The target is a TetR family transcriptional regulator C-terminal domain-containing protein from Demequina.

Target sequence: MTFCANAVTSPRLAQARRESHIELRRLLYGVLAEAREDGDLAAGLVDSAIVDDWVTLVDGASVQALLEGPSEGLKARQEAQAERFLEGLRAT

Starting nanobody binder: QVQLVESGGGLVQAGGSLRLSCAASGSTSRIYMMGWYRQAPGKQRELVAAIYPGDGTDYADSVKGRFTLSRDNAKNTVYLQMNSLKPEDTAVYYCNVNRRRTYWGQGTQVTVSS

In silico complex, binder last:
């Protein structure tokens, strides 16, 4: 698994969330472009729709952490959510 | 390897216009997404505008409505049209592509006099 999991959980992605959604969108489009070049992205996906969903996932995870407080259980759940999202993008 | 060259900067009076260009060359012949940043002396570099695949664009609040991005895929070039310029827009402007790693141009100076 080479293309998306590291980018979603990376310190760079966390920093982009804190700074602006523009930086986050730029990062995510870059990840998708690399995945397409590497042949890792499923056919028929629309990049803007993927990025919008991904931003929503990141924002939702932040809200959950605020409301529930940090825990290893929450972290594990959110990592699983991100992994399922990314798996849906992979070429078959 | 990507090389980015900015051009089009200069001195302009407040209220004037400039058009910046960022031309990309190297093994990546298509620009899919690009950001423009600026840095004034003694300040941190800040995002100004971004263009995405499918020609979606975003702008920092400070420039929205005054700056417009466009691209020419045949020339592998992105343009930043800067209208209604203010002294606060004075900075070195850099283009940036974040693809496998971050590539920066050398920058072009924009100076807006009162």
């Amino acid at each position: 698994m080479t293309f998306c999991a590291n980018a979603v959980t990376s310190p760079r992605l966390a920093q982009a969330r804190r700074e602006s959604h523009i930086e986050l969108r730029r990062l995510l489009y870059g990840v998708l472009a690399e995945a397409r070049e590497d042949g890792d992205l499923a056919a028929g996906l629309v990049d803007s729709a993927i990025v919008d969903d991904w931003v929503t996932l990141v924002d939702g995870a932040s809200v959950q952490a605020l409301l529930e407080g940090p825990s290893e259980g929450l972290k594990a759940r959110q990592e699983a959510q991100a992994e399922r999202f990314l798996e849906g993008l992979r070429a078959t | 390897q990507v090389q980015l060259v900015e051009s089009g900067g200069g001195l302009v009076q407040a209220g004037g216009s400039l058009r910046l260009s960022c031309a990309a060359s190297g093994s990546t012949s298509r620009i899919y997404m690009m950001g423009w940043y600026r840095q004034a002396p003694g300040k941190q570099r800040e995002l100004v505008a971004a263009i995405y695949p499918g020609d979606g664009t975003d702008y920092a609040d400070s420039v929205k409505g005054r700056f417009t991005l466009s691209r020419d895929n045949a020339k592998n070039t992105v343009y930043l049209q800067m209208n209604s310029l203010k002294p606060e827009d004075t900075a070195v402007y850099y283009c940036n592509v974040n693809r496998r790693r971050t590539y920066w141009g050398q920058g072009t100076q924009v100076t807006v006099s009162s």

Nothing here rests on measurement: every structure and every outcome is a computed prediction.

## Design 1

How does the binder with Y52→L compare with the starting design, the first baseline?

It is predicted to bind more weakly. Y52, in the binder's CDR2 loop, lies against target R25, R26 and Y29, while the leucine variant has no reliable placement. Leucine may be a poor substitute for the flat ring, and Y52 stays.

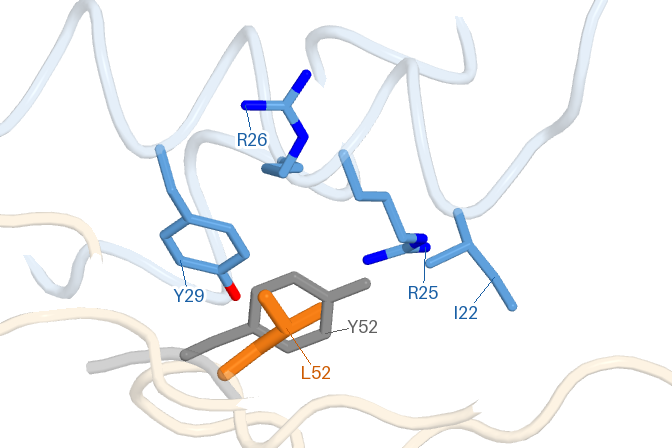
Y52→L, with the old side chain gray, the new one orange, and target I22, R25, R26 and Y29 blue. Each close-up shows one of several predicted models, with close polar atoms joined by dashes; the discussion ignores those that don't recur across predictions.

## Design 2

Does the P53→N variant hold onto the target as well as before?

Yes, and the prediction is that it holds better. This CDR2 position trades contact with target Y29 for target D47, and the binder shifts. Binder Y32 replaces M33 against target Y29 and G30, binder D58 reaches target R25, and binder Y37 loses its hydrogen bond to target E23. Removing the rigid proline may let the loop resettle. This becomes the baseline.

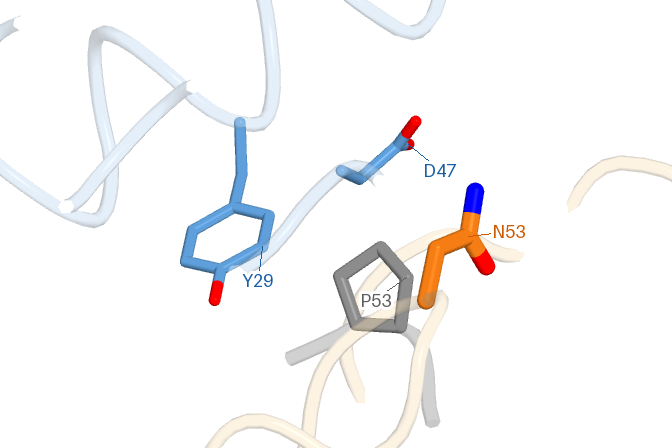
P53→N with target Y29 and D47.

## Design 3

Is there reason to worry that Y32→V might wreck binding?

Yes, binding is predicted to worsen sharply. In CDR1, Y32 covers target Y29, G30 and A33, and with valine no convincing complex emerges. The target's small glycine and alanine probably leave a surface that suits a broad ring.

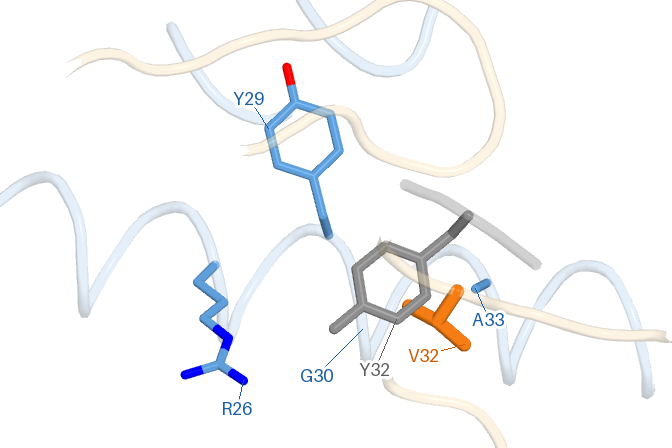
Y32→V with target R26, Y29, G30 and A33.

## Design 4

Could Y52→G cost the binder some of its grip?

Yes, the modelled grip loosens greatly. Glycine removes the whole side chain that rests on target R26 and Y29, probably leaving a gap, and the binder's position becomes uncertain.

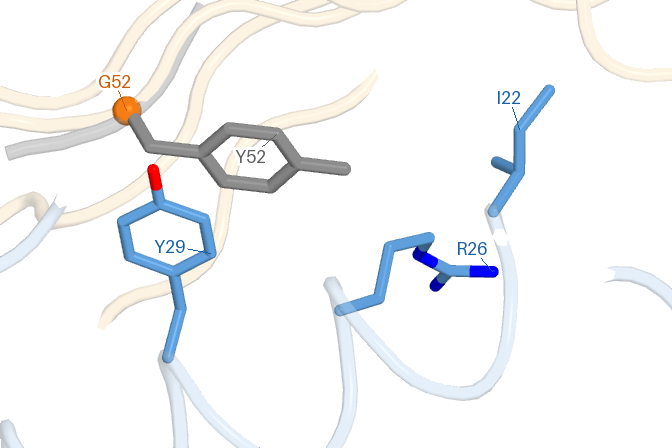
Y52→G, laid onto the earlier design's pose, with target I22, R26 and Y29.

## Design 5

How does predicted affinity change with Y32→G/N53→I?

Predicted affinity falls steeply. In the baseline, binder Y32 meets target Y29, G30 and A33, and binder N53 meets target D47. The variant cannot be placed reliably. Losing the ring is a plausible cause, given Y32→V, but the two substitutions are not tested separately.

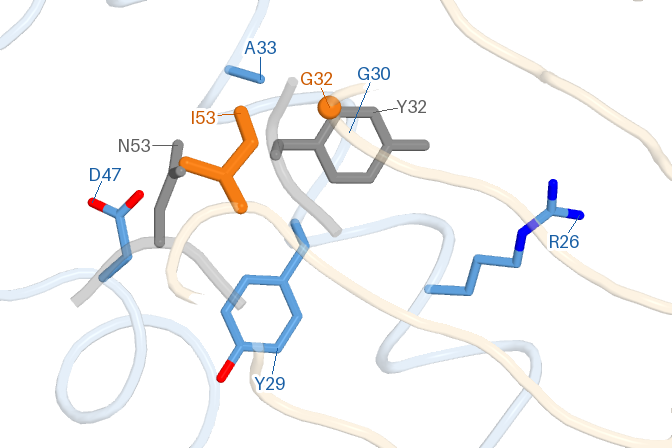
Y32→G/N53→I with target R26, Y29, G30, A33 and D47.

## Design 6

Is R30→Y bad news for binding?

No, the prediction is neither good nor bad. The CDR1 arginine forms a salt bridge with target E37, whereas tyrosine simply rests against it. That charge pair appears dispensable, though the baseline keeps R30.

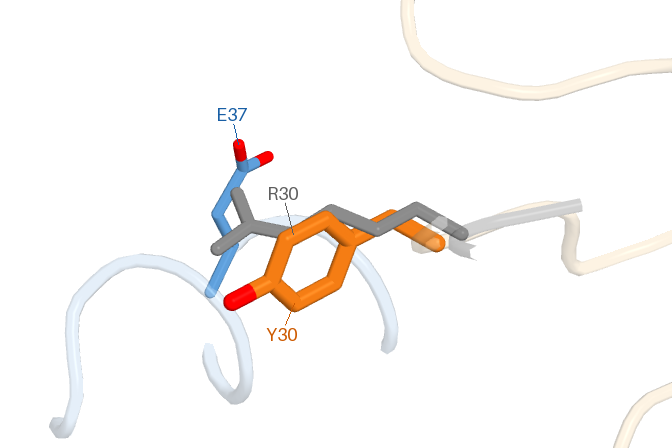
R30→Y with target E37.

## Design 7

How does the T57→R variant bind compared with the baseline?

It is expected to bind about as well. Both side chains at this CDR2 position only graze target R25, which may be why the added charge matters little. T57 stays.

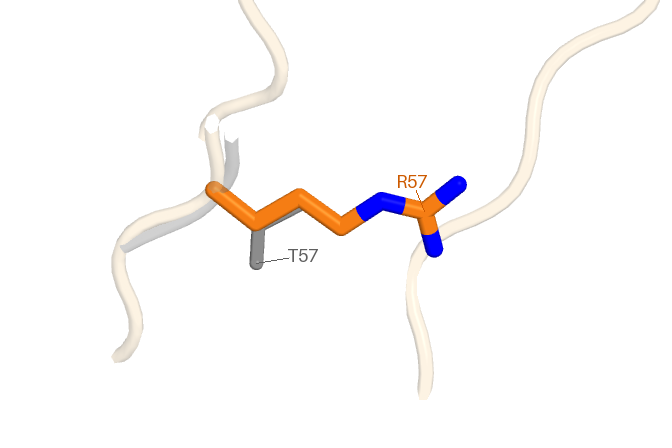
T57→R, with the old binder laid onto the new pose and no target residue close enough to draw.

## Design 8

Does the Y52→W variant still hold on as well?

No, its predicted hold is far weaker. Tyrosine fits against target R26 and Y29, but tryptophan yields no dependable arrangement. An aromatic ring alone seems insufficient; tyrosine's size or hydroxyl may also matter.

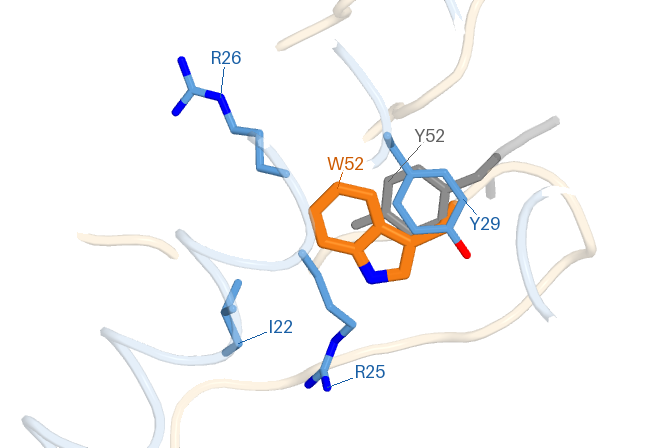
Y52→W with target I22, R25, R26 and Y29.

## Design 9

Should Y32→D raise concern about binding?

Yes, binding is predicted to be much worse. A short, charged side chain replaces the ring over target Y29, G30 and A33, and no clear binding geometry remains. As with valine, the likely problem is lost coverage of this largely nonpolar patch.

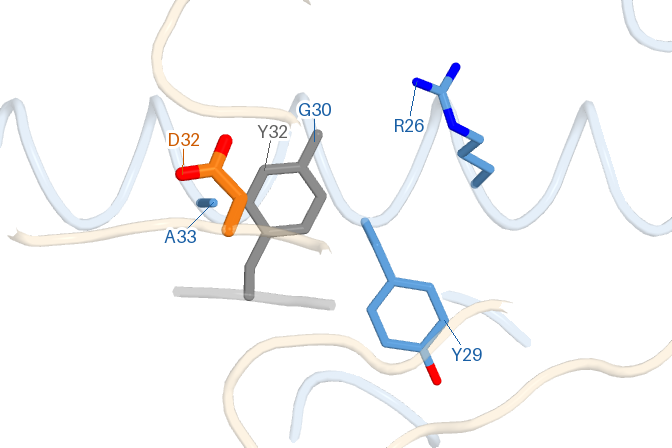
Y32→D with target R26, Y29, G30 and A33.

## Design 10

Could G56→I loosen the binder's grip?

No, the computed grip tightens greatly. The CDR2 glycine only brushes target Y29 and S48, while isoleucine settles against S48. In the binder's framework, Y37 and L47 gain contact with target E23, and Y37 recovers its hydrogen bond there. Binder N53 leaves target D47. A side chain at position 56 may fill space or steady the loop. This becomes the baseline.

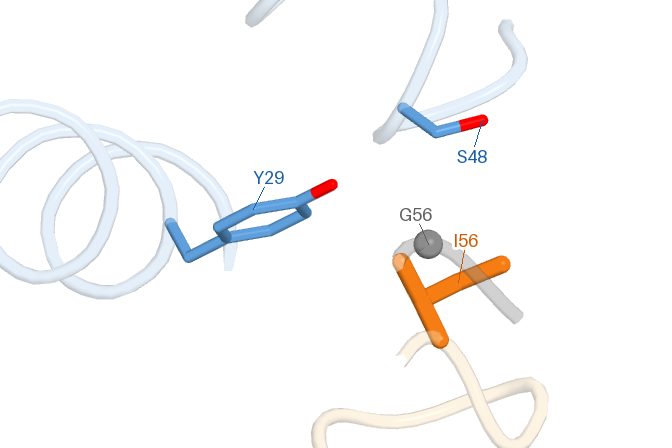
G56→I with target Y29 and S48.

## Design 11

What does R30→N/G54→D do to predicted affinity?

Predicted affinity rises. Binder N30 makes a hydrogen bond to target E37 in place of the salt bridge. In CDR2, where G54 has no steady contact, D54 rests against target Y29 and hydrogen bonds to both that residue and the backbone of target S48. Binder Y52 also gains a hydrogen bond to the backbone of target R26, and binder R100 a salt bridge with target E34.

Aspartate's ability to accept hydrogen bonds offers a plausible explanation, but neither substitution is tested alone. Both enter the baseline.

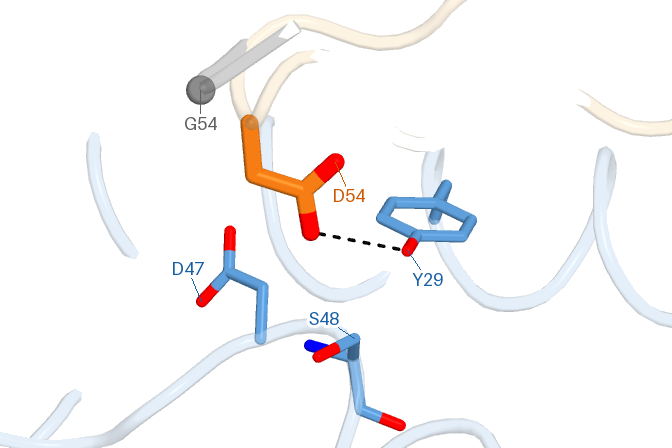
G54→D with target Y29, D47 and S48.

## Design 12

Does D58→L spell trouble for binding?

Yes, the prediction is very bad news. D58, in CDR2, touches target I22 and R25 and forms a salt bridge with the latter. Leucine cannot pair with that positive charge, which may explain why the variant has no trustworthy placement.

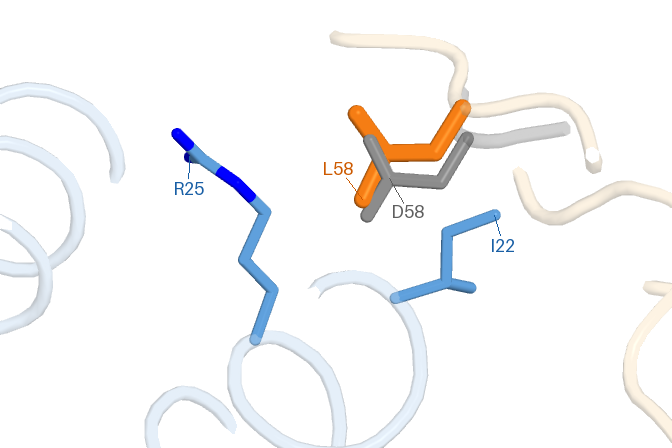
D58→L with target I22 and R25.

## Design 13

How does binding with Y52→V compare with the baseline?

It is predicted to be far weaker. Binder Y52 now hydrogen bonds to the backbone of target R26 while lying against R26 and Y29. Valine has neither the reach nor the hydroxyl for this, and the complex is poorly defined.

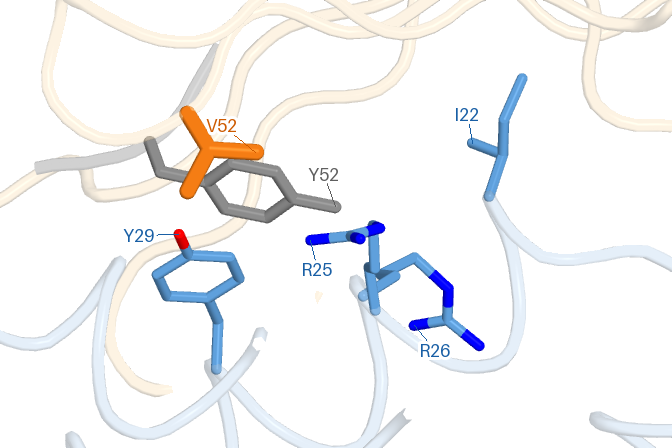
Y52→V with target I22, R25, R26 and Y29.

## Design 14

Does the I56→E variant keep its hold on the target?

Yes, it is expected to hold about as well. Glutamate sits against target S48 as isoleucine does, suggesting that this contact need not be hydrophobic. The baseline keeps I56.

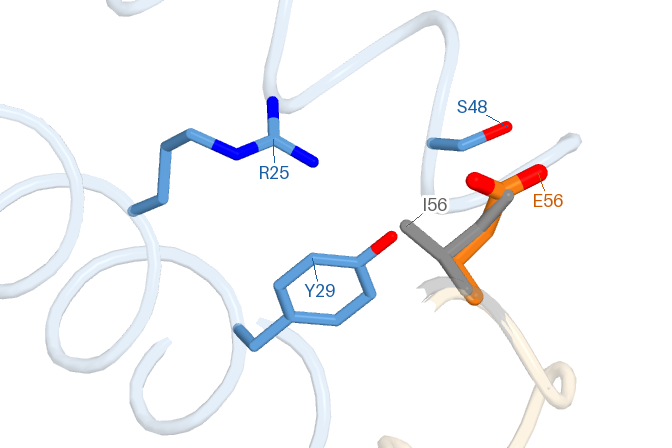
I56→E with target R25, Y29 and S48.

## Design 15

Is I56→V a cause for worry?

No, it seems to leave predicted binding alone. The shorter valine only skims target R25, Y29 and S48, so isoleucine's closer contact with S48 appears unnecessary in this baseline. Being less flexible than glycine may count for more. I56 again stays.

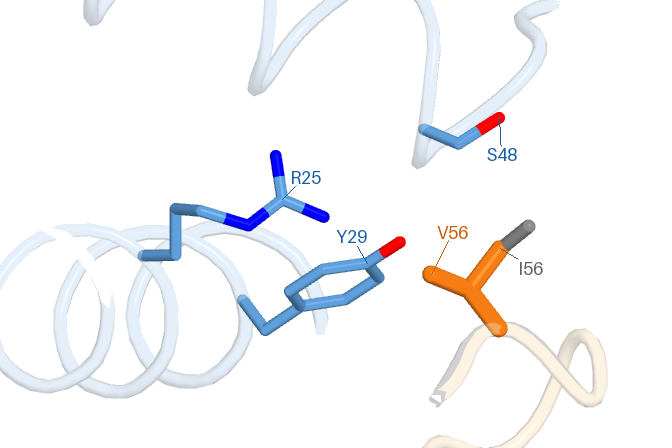
I56→V with target R25, Y29 and S48.

## Design 16

Might Y52→D cost the binder some grip?

Yes, the predicted grip slackens severely, and the variant finds no reliable position. Although aspartate could in principle attract target R26, it apparently cannot replace tyrosine's hydrogen bond and broad contact with target R26 and Y29.

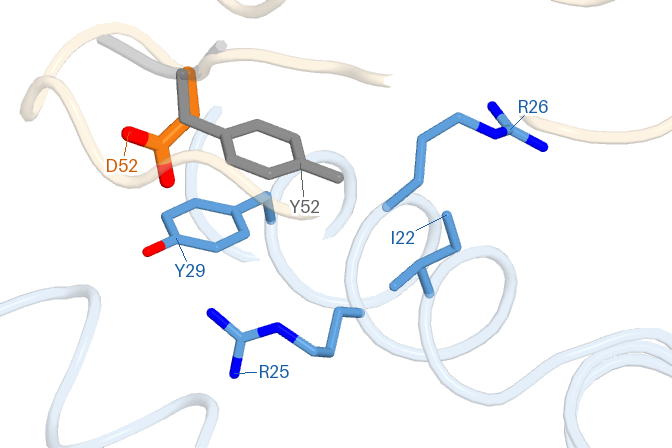
Y52→D, laid onto the earlier design's pose, with target I22, R25, R26 and Y29.

## Design 17

How does predicted affinity respond to N98→F?

Predicted affinity falls. In CDR3, N98 hydrogen bonds to target R26, while phenylalanine makes only glancing contact with target G30 and E34. Binder R100 also loses its packing and salt bridge with target E34, so the bulky ring may disturb the neighbouring loop.

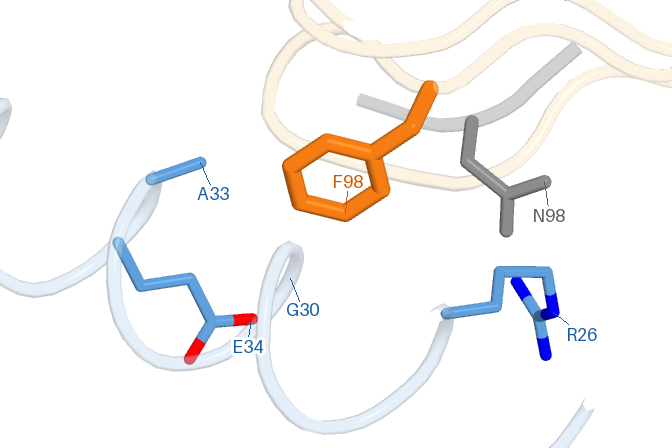
N98→F with target R26, G30, A33 and E34.

## Design 18

Would Y52→N be bad news for the binder?

Yes, predicted binding suffers greatly. The modelled complex is too uncertain to show what replaces tyrosine's contacts with target R26 and Y29. Asparagine can form hydrogen bonds, but that seems inadequate without tyrosine's length and shape.

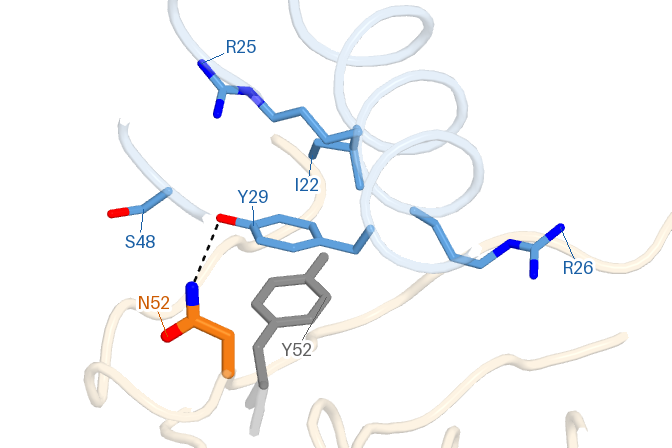
Y52→N with target I22, R25, R26, Y29 and S48.

## Design 19

How does the R100→Y variant bind relative to the baseline?

It is predicted to bind more weakly. R100, in CDR3, forms salt bridges with target E34, E37 and D38, whereas tyrosine makes no lasting contact. This acidic patch probably favors a long, positive side chain, and R100 stays.

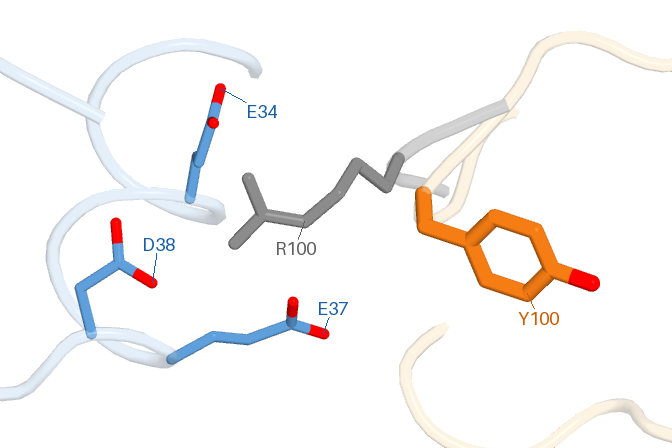
R100→Y with target E34, E37 and D38.

## What this target wants

The best overall is design 11, which carries R30→N/P53→N/G54→D/G56→I. It is predicted to bind far better than the starting design, with moderate confidence in its modelled interface.

Its sequence: QVQLVESGGGLVQAGGSLRLSCAASGSTSNIYMMGWYRQAPGKQRELVAAIYNDDITDYADSVKGRFTLSRDNAKNTVYLQMNSLKPEDTAVYYCNVNRRRTYWGQGTQVTVSS

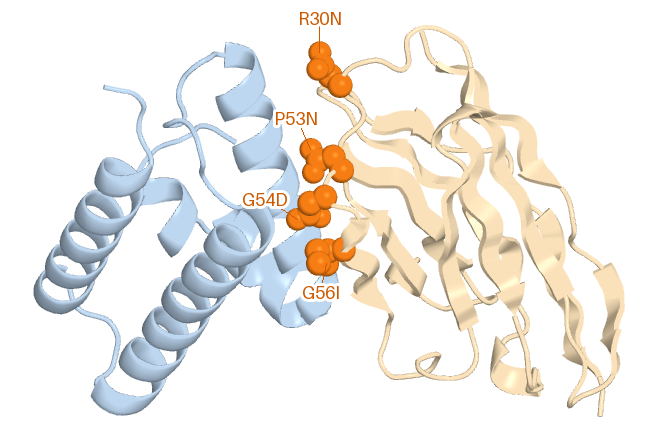
The whole final complex, with the target pale blue, the binder pale orange and side chains that differ from the start as orange spheres.

The predictions favor tyrosines at binder positions 32 and 52, against the helical target surface formed by R26, Y29, G30 and A33. Around them, they favor complementary charges and hydrogen bonds: binder D58 for target R25, binder N98 for target R26, and binder R100 for target E34, E37 and D38. The binder's framework residues Y37 and L47 also meet target E23 and R26, but go untested.

In CDR2, the predictions prefer asparagine to proline at 53 and isoleucine to glycine at 56, where glutamate or valine serves about equally in the best design. Binder N30 and D54 are favored as a pair, while the single substitutions tried at 30 and 57 change little.

They argue against replacing either tyrosine, even with tryptophan at 52, and against exchanging the polar partners at 58, 98 and 100 for hydrophobic or aromatic side chains.